Mutating a nanobody against a DUF3617 family protein

The target was a DUF3617 family protein from a Deltaproteobacteria bacterium, possibly a single domain of it.

Target sequence: MLTTLLVLTLSAGTAFAEWTIRNDDHNSHELLKECGGKTEDWSIAGKVTKKLSIPAGATSCKITVKKTKTTCTVKDGESCTIDGSGKISKS

Starting nanobody (VHH): QVQLQESGGGLVQAGGSLRLSCAASGTSSGFPYMGWYRQAPGKERELVAGIDIDGDTEYADSVKGRFTISRDNAKNTVYLQMNSLKPEDTAVYYCAVSNNEYNLDYPGGLYWGQGTQVTVSS

Computed backbone of the complex, before any changes:
Amino acid sequence: MLTTLLVLTLSAGTAFAEWTIRNDDHNSHELLKECGGKTEDWSIAGKVTKKLSIPAGATSCKITVKKTKTTCTVKDGESCTIDGSGKISKS
Amino acid sequence: QVQLQESGGGLVQAGGSLRLSCAASGTSSGFPYMGWYRQAPGKERELVAGIDIDGDTEYADSVKGRFTISRDNAKNTVYLQMNSLKPEDTAVYYCAVSNNEYNLDYPGGLYWGQGTQVTVSS
Repeated sequence: MLTTLLVLTLSAGTAFAEWTIRNDDHNSHELLKECGGKTEDWSIAGKVTKKLSIPAGATSCKITVKKTKTTCTVKDGESCTIDGSGKISKS
Repeated sequence: QVQLQESGGGLVQAGGSLRLSCAASGTSSGFPYMGWYRQAPGKERELVAGIDIDGDTEYADSVKGRFTISRDNAKNTVYLQMNSLKPEDTAVYYCAVSNNEYNLDYPGGLYWGQGTQVTVSS
């Protein structure tokens, strides 16, 4: 007699701490990404969307556009957008 | 001595699908970044999609929602699932990889495959 095991599955949409950045400008932008005290140089091409994990041990990431010095801080499920003037904000 | 072996290109009708593969080898440190670029006749090479070793992704907005990038870290292989193909997707598709952790949107930091033709007919 086969015993049917009910497998409880987690929703795929809840497995990872993730955030998104979209560049609505046609120009590329140089960025700083600070997550959990670690700062990295980054960039984003014009009209590109990036989807990123929040590193283990961090609860948020702060993104700075170098040229405009504007910032956006994101937690799980949040998004930033760079507008046509190169300013980043939470969206 | 990074070596890239691309496959999966071809001719397909509009609305169809293709899956590109690129196996990378030749470094002990792995490939922090793997991606796909494309170049149509008379146009500049452009980013299509990228993925890093942590699974973080980037997409050109022109392909977002239609193309899916993924990677198999055990095989050092990157895939591009291309759905709902349009004639404007016709291009040579190039695998691109890096063996370092710095930002790689600049073309001079990448190793490039030979390219595979994708042709989408109407």

The site lay mostly on β-strands, centred on target K47 to S53, with target W42 and S43 nearby. Binder T57, Y59 and D61, in and just after CDR2, formed backbone hydrogen bonds with target K51, T49 and K47, as neighbouring strands do in a sheet.

Residues belong to the binder unless marked as the target's, and numbering is sequential along each chain rather than by an antibody scheme. Each design was made from, and compared with, the best so far, called the template. All structures and binding effects here were computed, not measured.

1. The first design combined D56→Y and T57→R. D56 had packed on target L52 and hydrogen-bonded to target S53, while T57 paired with the backbone of target K51. The mutant was classified as strongly affinity-reducing in the prediction. No reliable pose emerged, but a bulky tyrosine plausibly could not reproduce aspartate's hydrogen bonds.

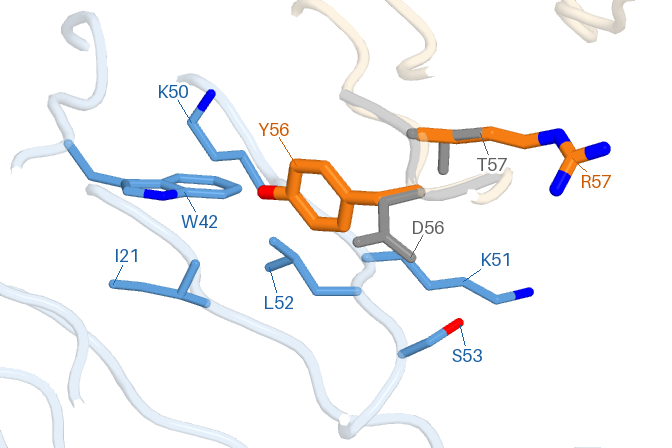
D56→Y and T57→R laid onto the template's pose near target K51, L52 and S53, with old side chains gray, new ones orange and target residues blue. Here and below, any dashes link polar atoms that lie close in one sampled model; some don't hold up in repeat predictions, and the text doesn't count them.

2. D56→K reversed the charge beside target S53, and N103→D altered a CDR3 residue that had hydrogen-bonded to target S43. The bottom line was poorer predicted binding. The binder could not be placed with confidence. A lysine may have been unwelcome near target K51, though either mutation could have been responsible.

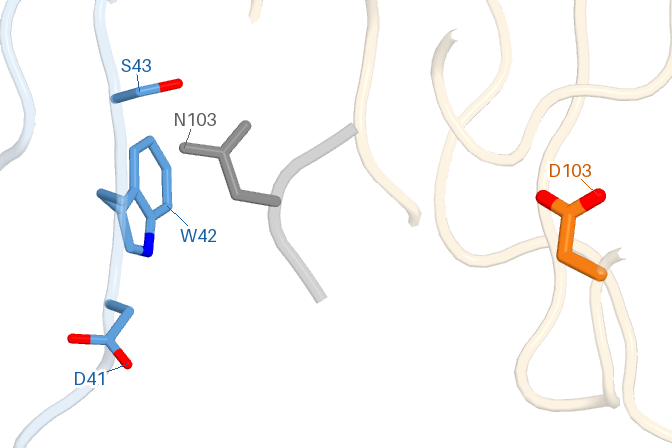
N103→D laid onto the template's pose, beside target D41, W42 and S43.

3. D56→E lengthened the acid facing target S53, while E58→I replaced a glutamate that had packed and formed a salt bridge with target K50. Compared with the template, the pair was predicted to reduce affinity greatly. The pose was uncertain, but isoleucine cannot form a salt bridge, which was a likely cost.

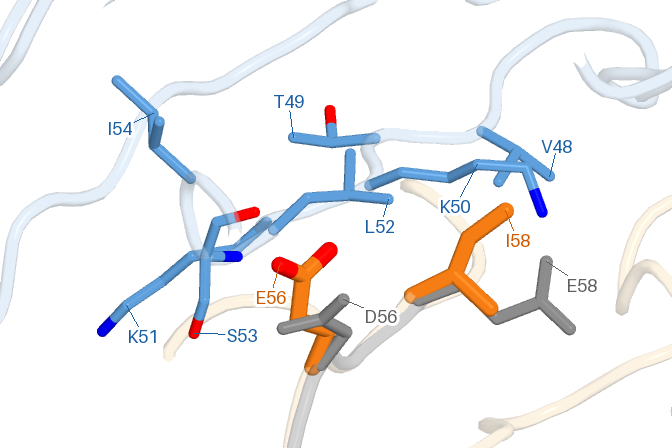
E58→I and D56→E laid onto the template's pose, along target V48 to I54.

4. D56→V and D105→W made two acids hydrophobic. The first had bonded to target S53, and the second had formed a salt bridge with target K50. Swapping them in was expected to leave a much weaker binder. No dependable complex resulted, perhaps because two polar anchors on a lysine-rich strand went at once.

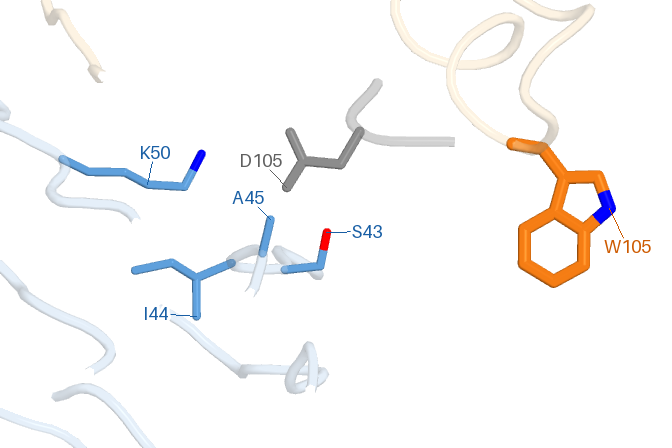
D105→W laid onto the template's pose, near target S43 and K50.

5. E58→D shortened the acid paired with target K50, and N103→R replaced the amide bonded to target S43. The prediction classed this mutant as strongly affinity-reducing. Its contacts could not be trusted, but aspartate may have fallen short of the lysine, or arginine may have been too large.

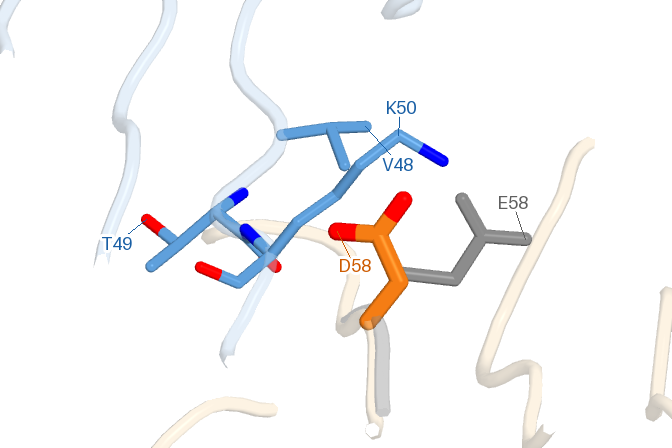
E58→D laid onto the template's pose, beside target V48, T49 and K50.

6. D56→F and N103→T changed the hydrogen-bonding partners of target S53 and S43, respectively. The net result was poorer computed binding, again without a settled pose. As in the earlier replacements of D56, losing its short carboxylate was a possible cause. The starting nanobody remained the template.

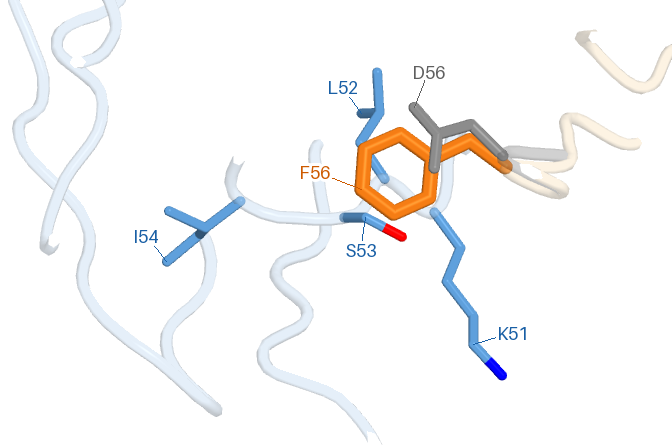
D56→F laid onto the template's pose, near target K51 to I54.

7. Y59→F removed a hydroxyl from a residue paired with the backbone of target T49, and Y106→H changed one with no steady target contact. Relative to the template, this design was predicted to enhance affinity, and both mutations were carried forward. F59 kept the backbone bond and H106 only grazed target S43, so the contacts did not explain the gain.

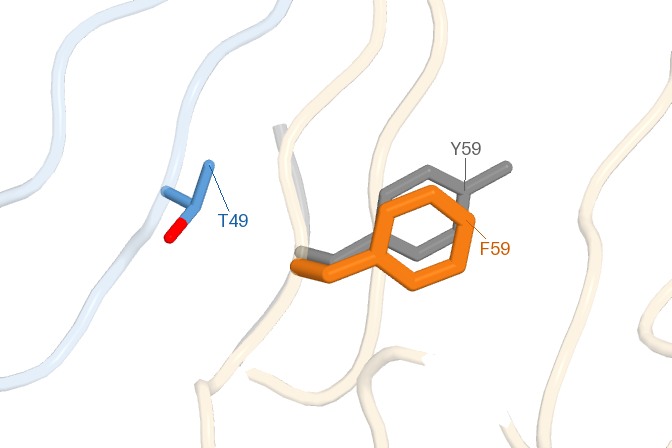
Y59→F beside target T49.

8. T57→W and F59→L altered residues that had held target K51 and T49 through backbone bonds alone. The swaps were expected to make a much stronger binder, which became the template. Both bonds survived, and W57 now packed on target T49 and K51. Alternate side chains of a strand point the same way, so a broad indole can cover both, and this probably supplied much of the gain.

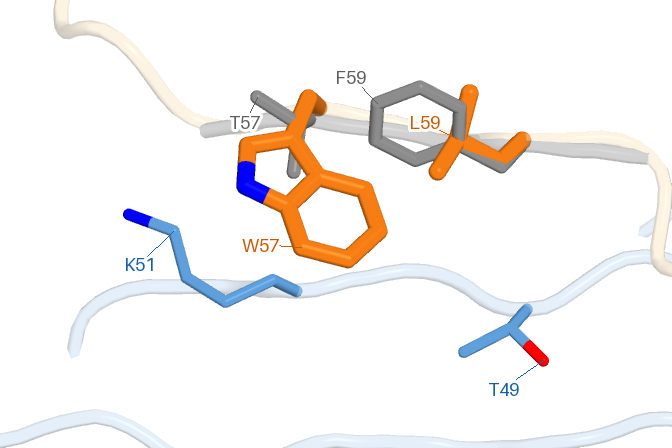
T57→W and F59→L with target T49 and K51.

9. L59→Y restored tyrosine opposite the backbone of target T49, and D105→S replaced an acid that in this template rested on target S43. The mutant was computed to be affinity-enhancing and became the template. S105 packed on and hydrogen-bonded to target W42, Y59 kept the backbone bond, and W57 also reached target K50. K64 lost an unfavorable approach to target R22, but also its hydrogen bond to target T49, and D61 stopped packing on target R22. The gains presumably outweighed these losses.

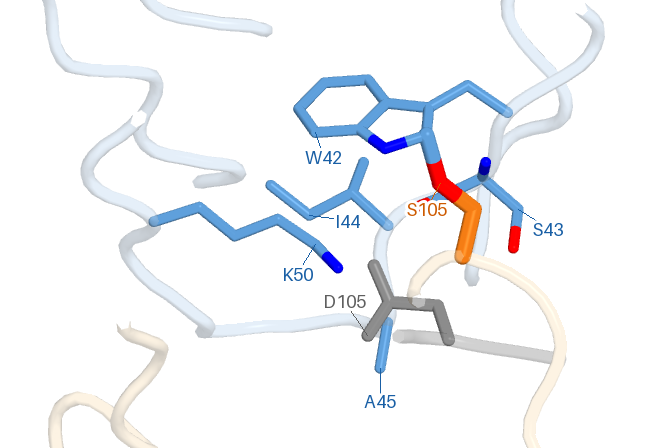
D105→S with target W42, S43 and K50.

10. Y59→T removed the ring opposite target T49, while S105→D put aspartate in place of the serine bonded to target W42. On balance, predicted binding was poorer. T59 kept the backbone bond. D105 still touched target W42 and formed a salt bridge with target K33, but lay near target E40. That repulsion, and the loss of W57's packing on target K50, may have outweighed the new bridge.

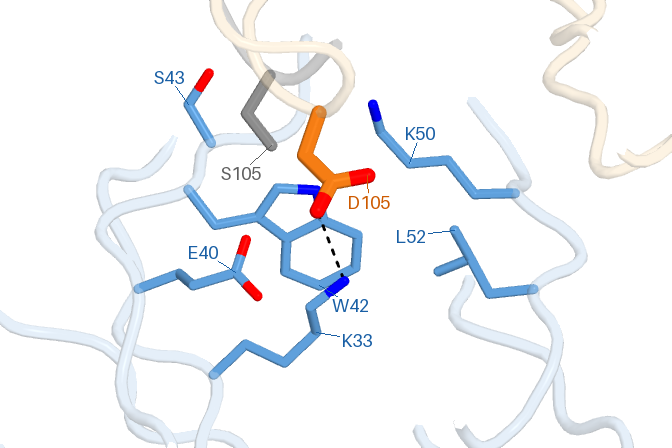
S105→D among target K33, E40 and W42.

11. The next design carried D56→N and W57→T. By now D56 had a salt bridge with target K51 besides its bonds to target S53, and W57 covered target T49 to K51. Against the template, affinity was predicted to fall sharply. N56 kept only its contacts with target L52 and the backbone of target S53, and T57 only its backbone bond. Losing charge pairing and aromatic packing together was the likely reason.

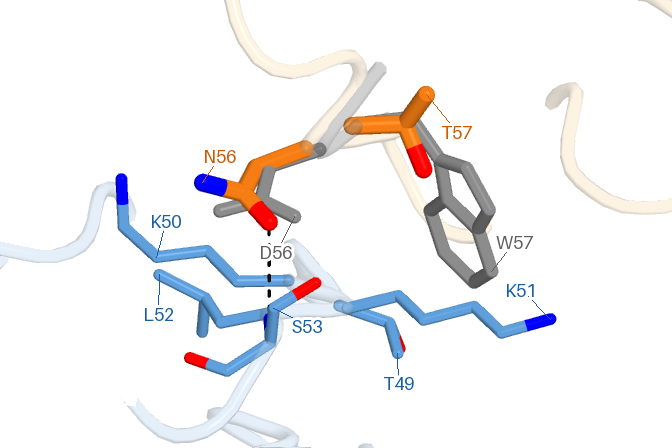
D56→N and W57→T along target T49 to S53.

12. D56→E extended the acid engaging target K51 to S53, and Y59→N placed a small amide opposite target T49. These swaps were expected to leave a far weaker binder. E56 still reached target L52 and S53 but lost the salt bridge and a hydrogen bond, suggesting that length mattered as well as charge. N59 kept the backbone bond, while W57 and K64 stopped packing on target K50 and T49, respectively.

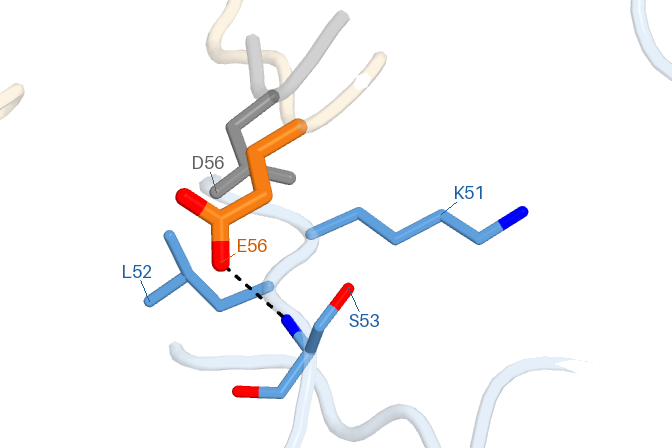
D56→E with target K51, L52 and S53.

13. Y59→F, opposite target T49, was combined with L104→R, where leucine had only brushed target K50. The predicted classification was roughly affinity-neutral, and the template stayed. F59 preserved the backbone bond and R104 found no lasting partner, so probably little of value was gained or lost.

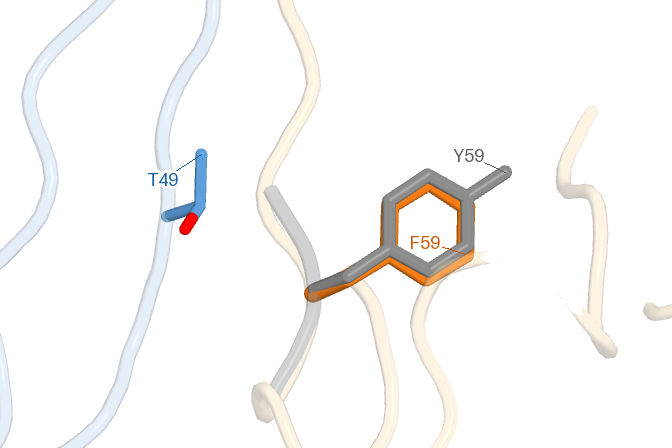
Y59→F opposite target T49.

14. E58→R reversed the charge paired with target K50, and L104→E replaced the leucine lightly touching that lysine. The bottom line was poorer modelled binding. The binder adopted a different pose, with R58 on target W42 and E104 packing on target L52 and forming a salt bridge with target K33. Repulsion between R58 and target K50 may have disfavored the original arrangement.

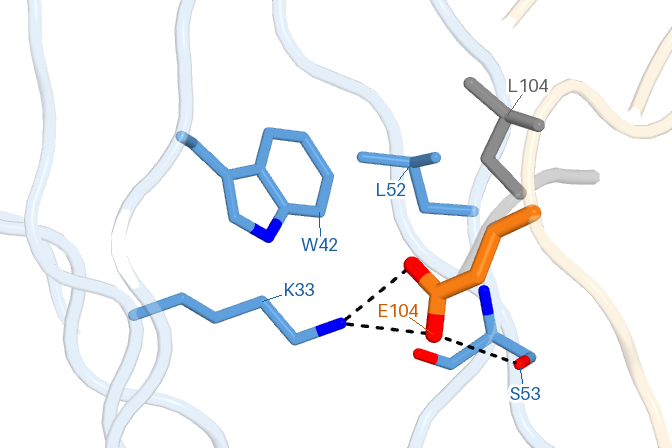
L104→E near target K33, W42 and L52, with the template laid onto the new pose.

15. W57→F shrank the ring covering target T49 to K51, and Y59→F trimmed the backbone partner of target T49. Compared with the template, the pair was predicted to reduce affinity. F57 packed on target L8 and K51 only. F59 gained packing on target T49, but K64 lost it, D61 lost a hydrogen bond there, and D56 lost its salt bridge. Since Y59→F had been tolerated in other pairings, the smaller ring at 57 was the likelier cause.

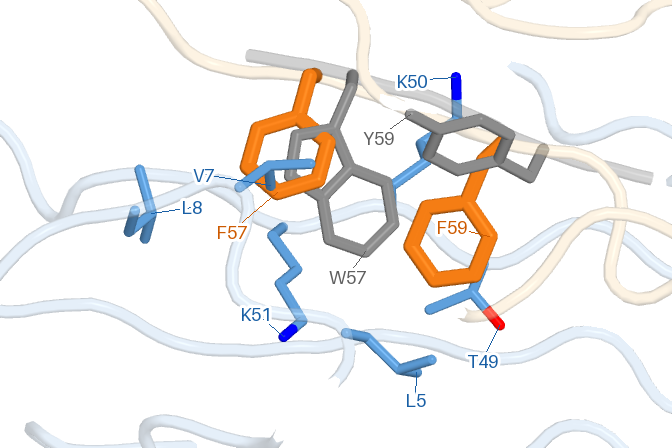
W57→F and Y59→F with target L8 and T49 to K51.

16. Y59→R put a charge opposite target T49, and S105→V removed the hydroxyl at the contact with target W42. Swapping these in was expected to leave an about equally good binder, so the template was retained. R59 held the backbone bond, V105 scarcely met target W42, and W57 and K64 lost some packing. The contacts did not explain why these losses cost so little.

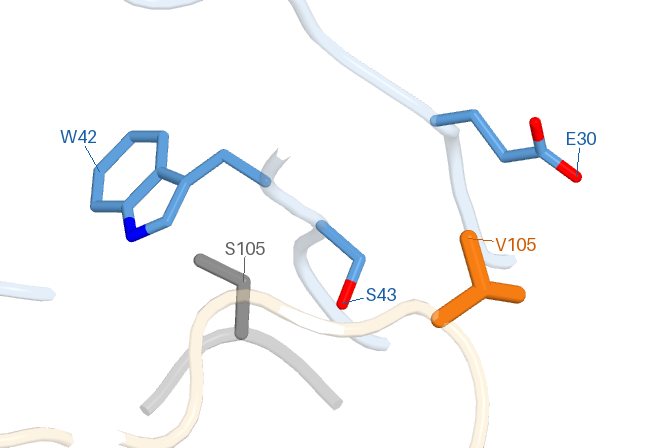
S105→V near target E30, W42 and S43, with the template laid onto the new pose.

17. S105→G removed the side chain lying on target W42, and P107→K replaced a proline with no stable target contact. The prediction classed the mutant as affinity-enhancing, and it became the template. The G105 backbone hydrogen-bonded to both backbone and side chain of target S43, K107 formed a salt bridge with target E30, and L104 settled on target L52. Adding glycine and removing proline may have freed CDR3 to fit more closely.

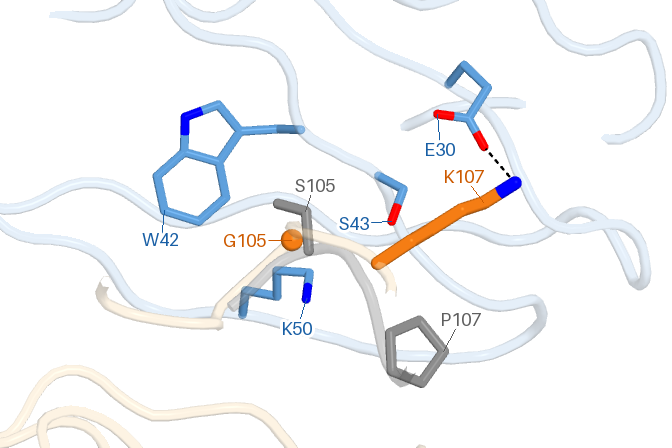
S105→G and P107→K with target E30, W42 and S43.

18. W57→T and K107→P restored two starting residues, where tryptophan had covered target T49 to K51 and lysine had paired with target E30. The upshot was far poorer predicted binding. T57 kept only the backbone bond, P107 had no steady partner, and D56 lost its salt bridge with target K51 and some packing. This suggested that the indole also helped position its neighbour, although the two reversions could not be separated.

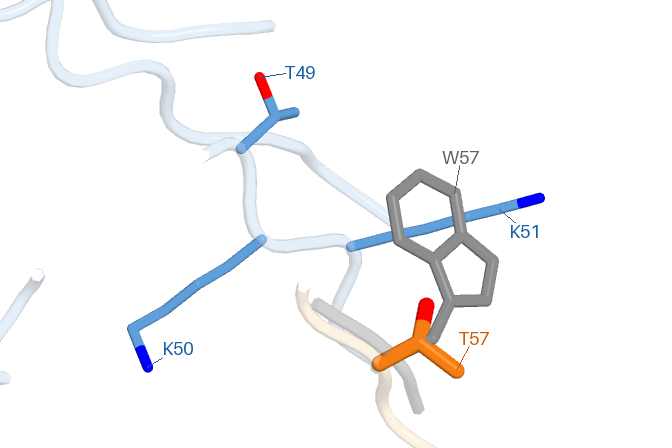
W57→T with target T49, K50 and K51.

Design 17 was the best overall, carrying T57→W, D105→G, Y106→H and P107→K relative to the start. It was predicted to bind far better than the starting nanobody, through a confidently modelled interface.

Final sequence: QVQLQESGGGLVQAGGSLRLSCAASGTSSGFPYMGWYRQAPGKERELVAGIDIDGDWEYADSVKGRFTISRDNAKNTVYLQMNSLKPEDTAVYYCAVSNNEYNLGHKGGLYWGQGTQVTVSS

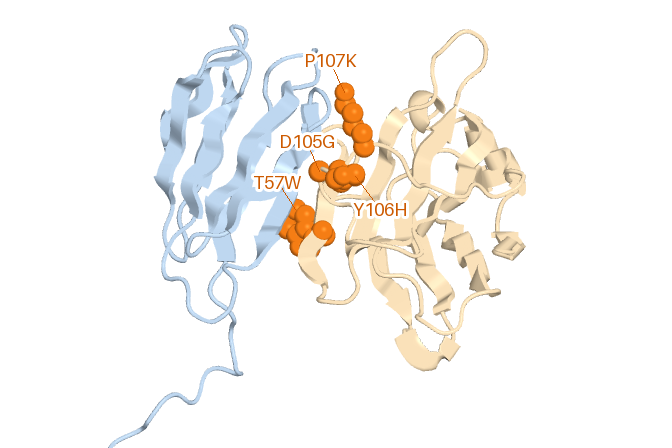
The final complex, with the target pale blue, the binder pale orange and side chains that differ from the start as orange spheres.

Because mutations always came in pairs, preferences at single positions remained inferences. The predictions favored a binder that paired its backbone with target K47 to K51 through positions 57, 59 and 61, supported by L47 on target V48 and K64 on target T49. The key side chains appeared to be a short aspartate at 56 for target K51 and S53, a broad tryptophan at 57 across target T49 to K51, and a glutamate at 58 for target K50. Position 59 worked mainly through its backbone and accepted several larger side chains.

In CDR3, the predictions favored a small, uncharged residue at 105, best of all glycine against target S43 together with lysine at 107 for target E30. They argued against replacing D56, shrinking W57, removing or shortening the acid at 58, and placing a negative charge near target E40.